# An antibody Fv against a bacterial DUF1488 protein

An aspartate, followed by a proline and a glycine, marked the spot where a loop met a short helix on the target, a bacterial DUF1488 domain-containing protein. Nothing was measured here: both structures and outcomes were computed predictions.

Target sequence: MALNFPNPSRSFDAARNGVRFTGHDGLFEVSFLVEAAALAKSESGRPDDPGMDTLDADERREAGALSAFDRQRRSVQDVAREAYSNARHASYVLVSSDFR

Starting Fv: VH: EVQLLESGGGLVQPGGSLRLSCAASGFIPRFVLMSWVRQAPGKGLEWVSSIKVRKGSTYYADSVKGRFTISRDNSKNTLYLQMNSLRAEDTAVYYCARLALIILIYSENTVVWGQGTTVTVSS VL: QAVLTQPASLSASPGASASLTCTLRSGISVGKYAIYWYQQKPGSPPQYLLRYYSDSLKQQGSGVPSRFSGSKDASANAGILLISGLQSEDEADYYCMILQGNVRVFGGGTKLTVL

Here is the predicted structure of the unmutated complex.
Amino acid sequence: MALNFPNPSRSFDAARNGVRFTGHDGLFEVSFLVEAAALAKSESGRPDDPGMDTLDADERREAGALSAFDRQRRSVQDVAREAYSNARHASYVLVSSDFR
Amino acid sequence: EVQLLESGGGLVQPGGSLRLSCAASGFIPRFVLMSWVRQAPGKGLEWVSSIKVRKGSTYYADSVKGRFTISRDNSKNTLYLQMNSLRAEDTAVYYCARLALIILIYSENTVVWGQGTTVTVSS
Amino acid sequence: QAVLTQPASLSASPGASASLTCTLRSGISVGKYAIYWYQQKPGSPPQYLLRYYSDSLKQQGSGVPSRFSGSKDASANAGILLISGLQSEDEADYYCMILQGNVRVFGGGTKLTVL
């Protein structure tokens, strides 16, 4: 019943413009995608990373989304737990309206 | 753990050619700059060339433009430096180095140096 | 004028602190760049020590003792490597570096002697 996140890995999905990660309910793997727009809803600015100046626009979009996910990981996982408790699916998309 | 191992150094005459290789092991992040950095005997570090791993964009120091070519074998996780029209001032230890470009995403193994391979250009 | 200037040498006593500077040339602001620091002992490749952009965006190299730290002096337009509690093994050459775009720019290096 409890959704846990033992695998800290995540990846950027350019087609969906979001970050993919996984949770586990026992041995059952649950897939999540959080939209970049939901991550951009951050209540605080992130530090300016000078490495971004070395990237093109697509690269900056990916790096920005991954960085935002890493800063908000706990909040994103809480939203994922809520979505999982509301309805059981193998995969979920977390959108801006899922975040306060 | 990421490791870099250079090879291909040796003694070569002025005007000759040599190809250096750098084999990378371990995980390679998306936003990585691979570089060749050289050090002449008794001198400091001098950047030679870089390539962005995912995009393939290449960059060269003015001192080597037109003579050296950096490239990468997508299937082998291997970096190359083709050195043509070699000169005595190219004599150095050549290091392969890896830099993860984004501090916030890659906090470990962000900068890795190889052991170096020696190039001697002498008549 | 070189992009990065380091003093050629610096001496300090065991147990003291050494402050190694990396000064950016006029027209290039230290505030814009992460400053990378490397240590090189004779016969060995360089080893990554740390990078410093700001107190909120910095990173210590793996296994590098906490007595090594980075900072910036905005009024001097310089990056600073502070080594506290100097030990004889800290005797080495120290290089700073910045990324200008995708170009690596090295300072000339400082030879640190621990007397």

Numbering is sequential along each chain. Binder residues are labelled heavy or light, and the rest belong to the target.

At the start, heavy Arg30, Lys52, Arg54 and Lys55 formed salt bridges with an acidic patch of Asp56, Glu59 and Glu62. CDR-H3 reached from Asp49 to Ser67, and light Tyr53 rested on Pro50. Each candidate was compared with its parent, the best design so far.

1. For heavy Phe31Arg, the verdict on predicted binding was that it worsened. The CDR-H1 ring had lain against Glu59, Glu62 and Ala63, whereas the candidate could not be placed reliably. Despite its acidity, this helical surface seemed to prefer nonpolar cover to another positive charge.

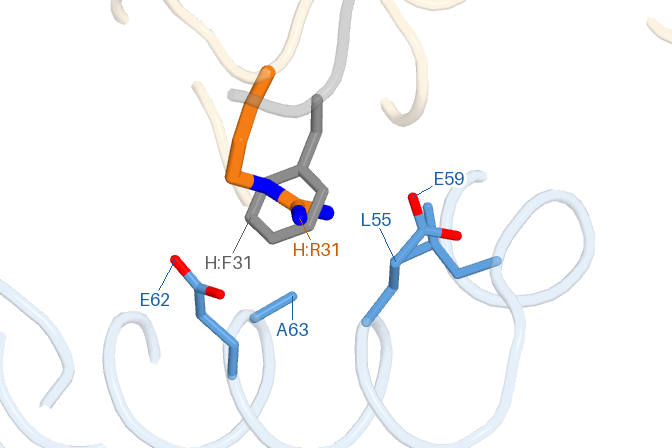
Heavy Phe31Arg laid onto the parent's pose, with the old side chain gray, the new orange, and target Leu55, Glu59, Glu62 and Ala63 blue. Dashes in these pictures mark polar contacts in a single prediction; the description keeps to bonds found in a majority of the models.

2. With heavy Leu101His/Ile102Asn built in, the Fv was predicted to be a looser partner. In CDR-H3, heavy Ile102 had covered Gly51 and Leu55, while heavy Leu101 had no lasting contact. No dependable pose emerged, perhaps because polar groups suited this nonpolar patch poorly.

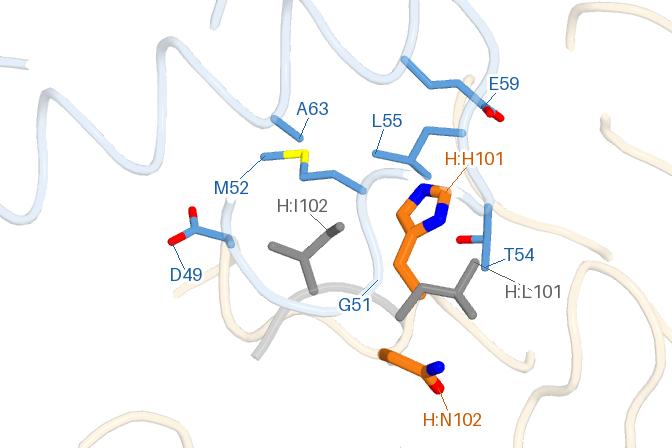
Heavy Leu101His/Ile102Asn near target Gly51, Thr54 and Leu55.

3. Heavy Arg30Thr/Ile102Val with light Tyr53Phe was computed to be inconsequential, and the parent stayed. Valine still met Gly51 and Leu55, and phenylalanine met Pro50 without the hydroxyl. Threonine gave up the salt bridge to Glu62, a loss this combination tolerated.

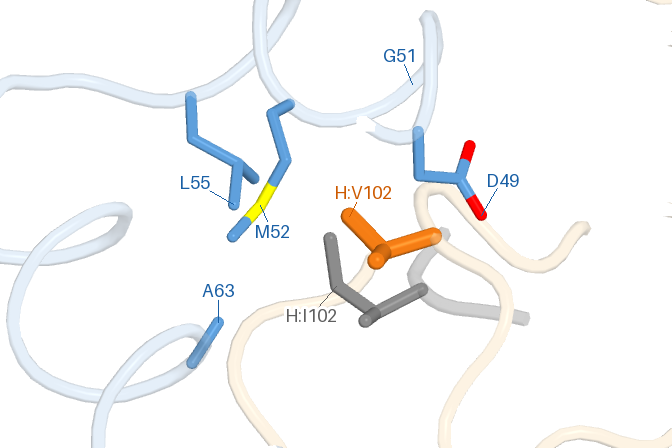
Heavy Ile102Val near target Gly51 and Leu55.

4. The candidate carrying heavy Ile102Val and light Leu57Ile was expected to bind about as tightly as the parent, and was not kept. The shorter valine retained Gly51 but lost Leu55. Light Ile57 settled against Asp49, which leucine had only grazed, and heavy Lys55 added packing against Asp56.

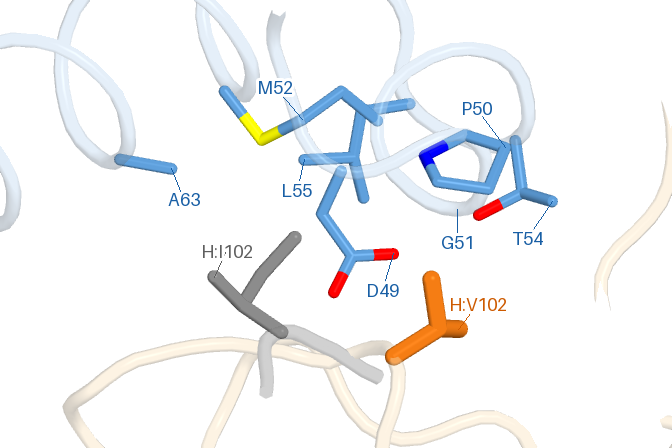
Heavy Ile102Val among target Asp49, Gly51 and Leu55.

5. For heavy Phe31Leu with light Asn102Thr, predicted binding held steady, so the parent remained. Leucine covered Glu59, Glu62 and Ala63 as the ring had, suggesting that aromaticity was dispensable. Threonine lost a marginal contact with Thr54, while heavy Arg54 gained a salt bridge to Asp58.

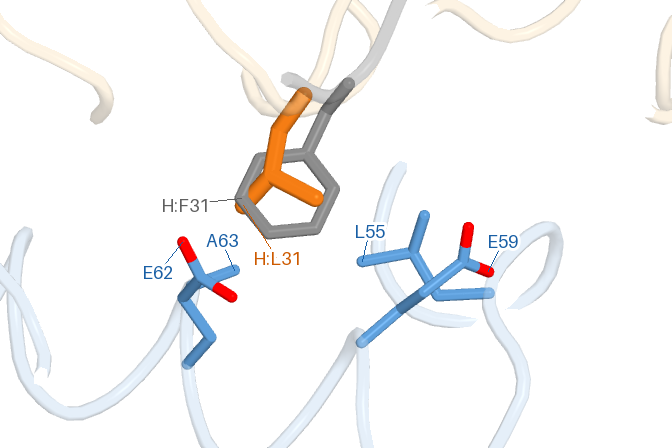
Heavy Phe31Leu near target Glu59, Glu62 and Ala63.

6. With light Asn102Leu introduced, the Fv was modelled as a tighter partner and became the parent. The CDR-L3 asparagine had merely brushed Thr54; leucine packed against it, plausibly exploiting the threonine's methyl group. Heavy Arg30 also gained packing against Glu62, and heavy Ile102 against Asp49.

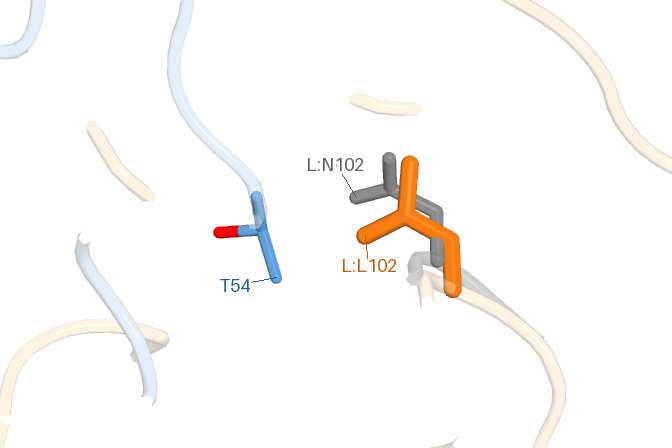
Light Asn102Leu beside target Thr54.

7. Heavy Ile102Tyr/Ile105Met with light Leu57Asp was predicted to be severely detrimental. The isoleucines had covered patches around Gly51 and Leu66, respectively, and light Leu57 had touched Asp49. The candidate had no reliable placement. Crowding by tyrosine or repulsion between aspartates could have contributed.

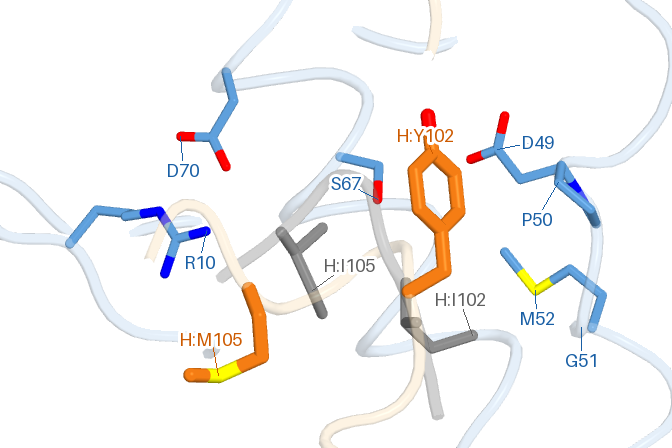
Heavy Ile102Tyr/Ile105Met near target Asp49, Met52, Ser67 and Asp70.

8. The candidate combining heavy Ile102Val and light Ala34Tyr was expected to bind more tightly than the parent, and replaced it. In CDR-L1, alanine had scarcely reached Pro50; tyrosine lay against Asp49 and Pro50 and hydrogen-bonded to the aspartate. Valine kept Asp49, Gly51 and Met52 but lost Leu55, and heavy Leu104 lost its backbone hydrogen bond to Asp49. The tyrosine's reach offered a plausible explanation, though it was never tested alone.

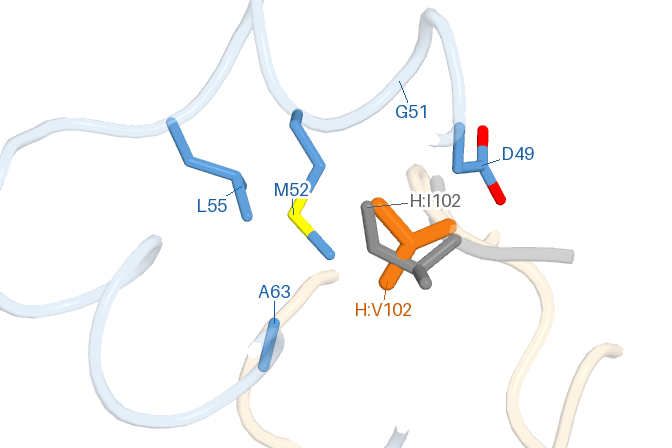
Heavy Ile102Val near target Asp49, Gly51, Met52 and Leu55.

9. For heavy Val102Tyr with light Gly101Asn, predicted binding worsened sharply. Tyrosine kept Asp49 and Met52 but traded Gly51 for Ala63 and Ser67, and asparagine lost glycine's faint contact with Thr54. The backbone hydrogen bond from heavy Ile103 to Asp49 also disappeared, hinting that the bulky ring displaced the loop.

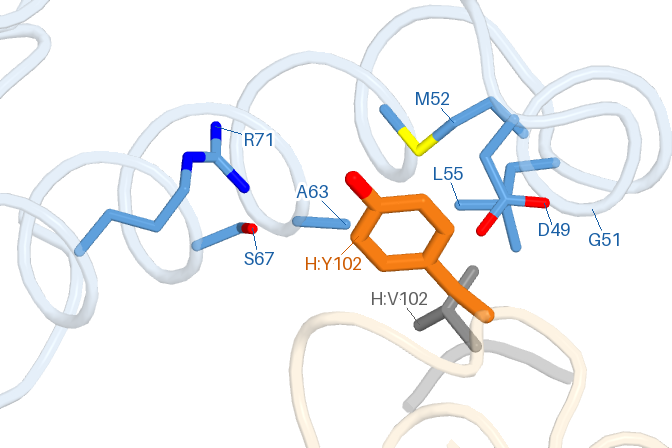
Heavy Val102Tyr among target Gly51, Met52, Ala63 and Ser67.

10. With light Leu102Asn engineered in, the Fv was modelled as a looser partner. This reversion left only a glancing contact with Thr54, which also lost its backbone hydrogen bond with heavy Lys52 and its packing with heavy Leu101. Leucine, which was retained, appeared to support several contacts around that threonine.

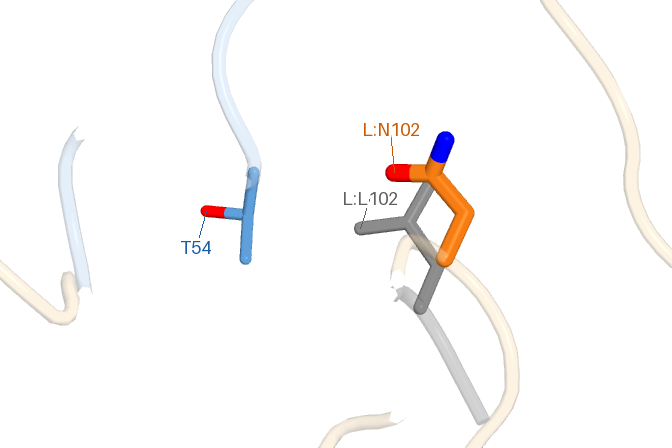
Light Leu102Asn beside target Thr54.

11. Heavy Ile105Pro/Ser107Asp was computed to be beneficial and was carried forward. In the parent, the isoleucine's backbone and the serine had both hydrogen-bonded to Arg10. Now aspartate formed a salt bridge with Arg10, proline rested on Asp70, and heavy Leu104 reached Leu66. Charge pairing and a stiffer CDR-H3 may both have helped.

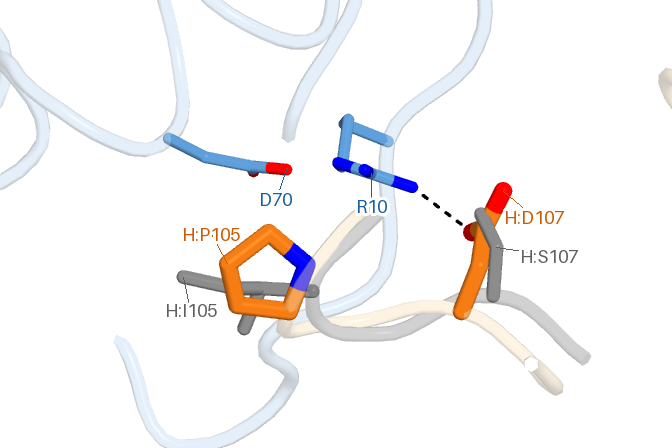
Heavy Ile105Pro/Ser107Asp near target Arg10 and Asp70.

12. The candidate bearing heavy Ile103Asn and light Leu102Ser was expected to bind less tightly than the parent. Asparagine preserved the backbone hydrogen bond to Asp49, but the small, polar serine let go of Thr54, much as in the preceding reversion at that position. Heavy Val102 and light Leu57 also lost Asp49, so the cause remained uncertain.

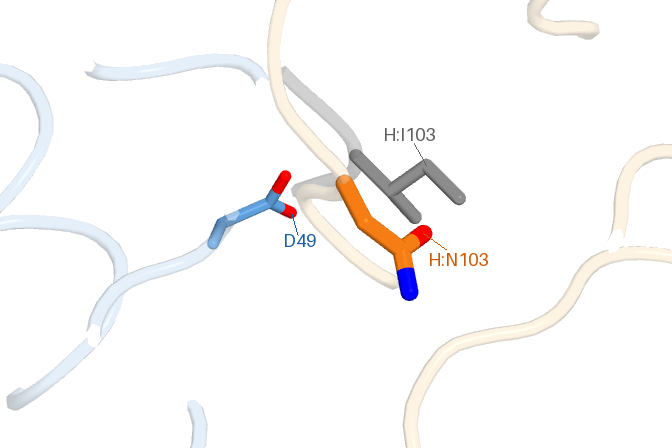
Heavy Ile103Asn beside target Asp49.

13. For heavy Lys52Ser with light Tyr53Arg/Leu102Gln, predicted binding worsened greatly, and no trustworthy pose was found. The CDR-H2 lysine had linked the Thr54 backbone and the Glu59 carboxylate, a role for which serine lacked both length and charge. The light residues had covered Pro50 and Thr54, so any of the mutations could have mattered.

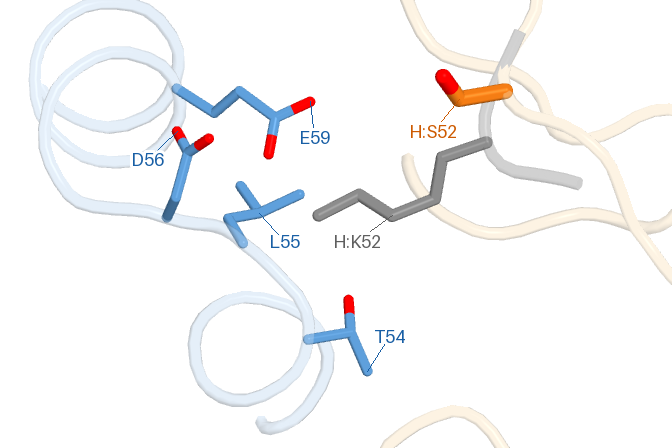
Heavy Lys52Ser laid onto the parent's pose, near target Thr54, Asp56 and Glu59.

14. With heavy Arg30Ile/Phe31Asn built in, the Fv was predicted to be a far looser partner, and its placement was uncertain. Arginine had paired with Glu62 and touched Leu66, albeit near the like charge of Arg10. Phenylalanine had covered Leu55, Glu59, Glu62 and Ala63. Since candidate 3 tolerated losing the arginine, removal of that nonpolar cover was the likelier, though unproven, cause.

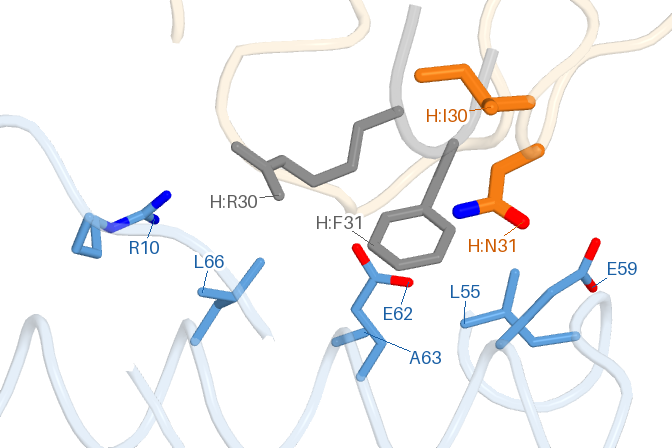
Heavy Arg30Ile/Phe31Asn near target Arg10, Glu59, Glu62 and Leu66.

15. Heavy Tyr106Gly/Glu108Asp with light Leu57Ile was modelled as beneficial and became the parent. Tyrosine had lain against Pro8, Asp70 and Arg73; glycine instead made a backbone hydrogen bond to Asp70, perhaps allowed by its flexibility. Heavy position 108 had no stable contact either way, and light position 57 shifted from Asp49 to Pro47. These exchanges did not clearly explain the gain.

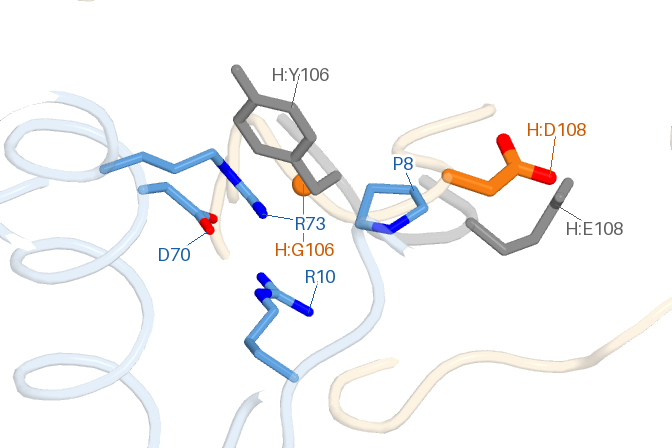
Heavy Tyr106Gly/Glu108Asp near target Pro8, Arg10, Asp70 and Arg73.

16. The candidate with heavy Ile103Lys and light Tyr34Met was expected to bind much less tightly than the parent. Both original residues had hydrogen-bonded to Asp49, the isoleucine through its backbone. Lysine only skimmed Asp49 despite its opposite charge, and methionine hardly reached Pro50. Losing the hold on this loop probably accounted for the decline.

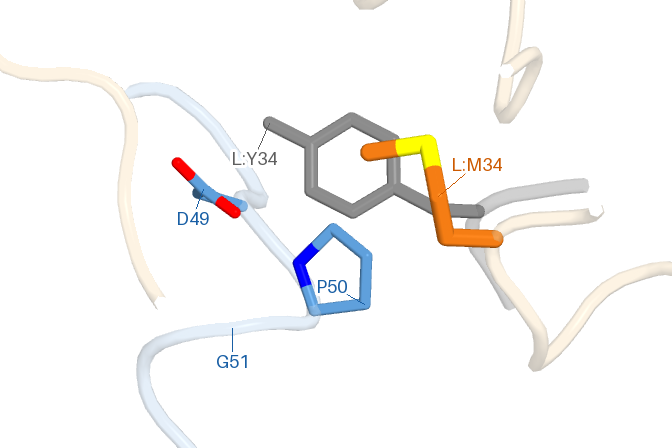
Light Tyr34Met near target Asp49, Pro50 and Gly51.

Candidate 15 was the best overall, predicted to be far better than the start. It carried heavy Ile102Val/Ile105Pro/Tyr106Gly/Ser107Asp/Glu108Asp and light Ala34Tyr/Leu57Ile/Asn102Leu.

Final Fv: VH: EVQLLESGGGLVQPGGSLRLSCAASGFIPRFVLMSWVRQAPGKGLEWVSSIKVRKGSTYYADSVKGRFTISRDNSKNTLYLQMNSLRAEDTAVYYCARLALVILPGDDNTVVWGQGTTVTVSS VL: QAVLTQPASLSASPGASASLTCTLRSGISVGKYYIYWYQQKPGSPPQYLLRYYSDSIKQQGSGVPSRFSGSKDASANAGILLISGLQSEDEADYYCMILQGLVRVFGGGTKLTVL

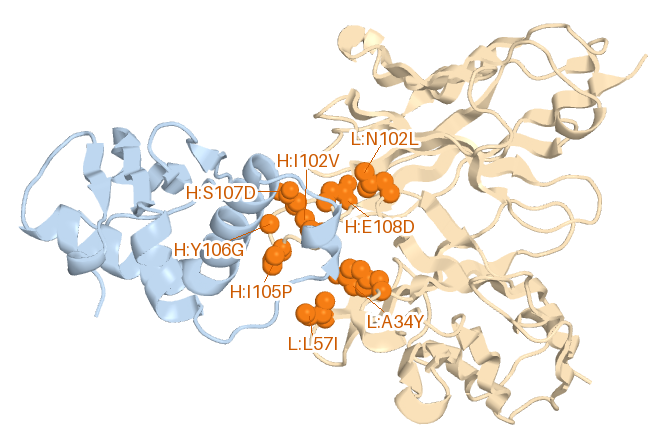
The final complex, with the target pale blue, the binder pale orange and the mutated side chains as orange spheres.

The predictions favored nonpolar packing flanked by matched charges. The clearest preferences were leucine at light 102 against Thr54 and a hydrophobic residue, phenylalanine or leucine, at heavy 31. Evidence from combined mutations supported tyrosine at light 34 for Asp49 and Pro50, an aromatic ring at light 53, and valine or isoleucine at heavy 102. The favored design also faced the acidic patch with basic residues, including heavy Lys52, paired heavy Asp107 with Arg10, and set heavy Pro105 and Gly106 against Asp70. The predictions argued against polar residues at heavy 31 or light 102, and against combinations that put tyrosine or asparagine at heavy 102 or stripped Asp49 of its hydrogen bonds.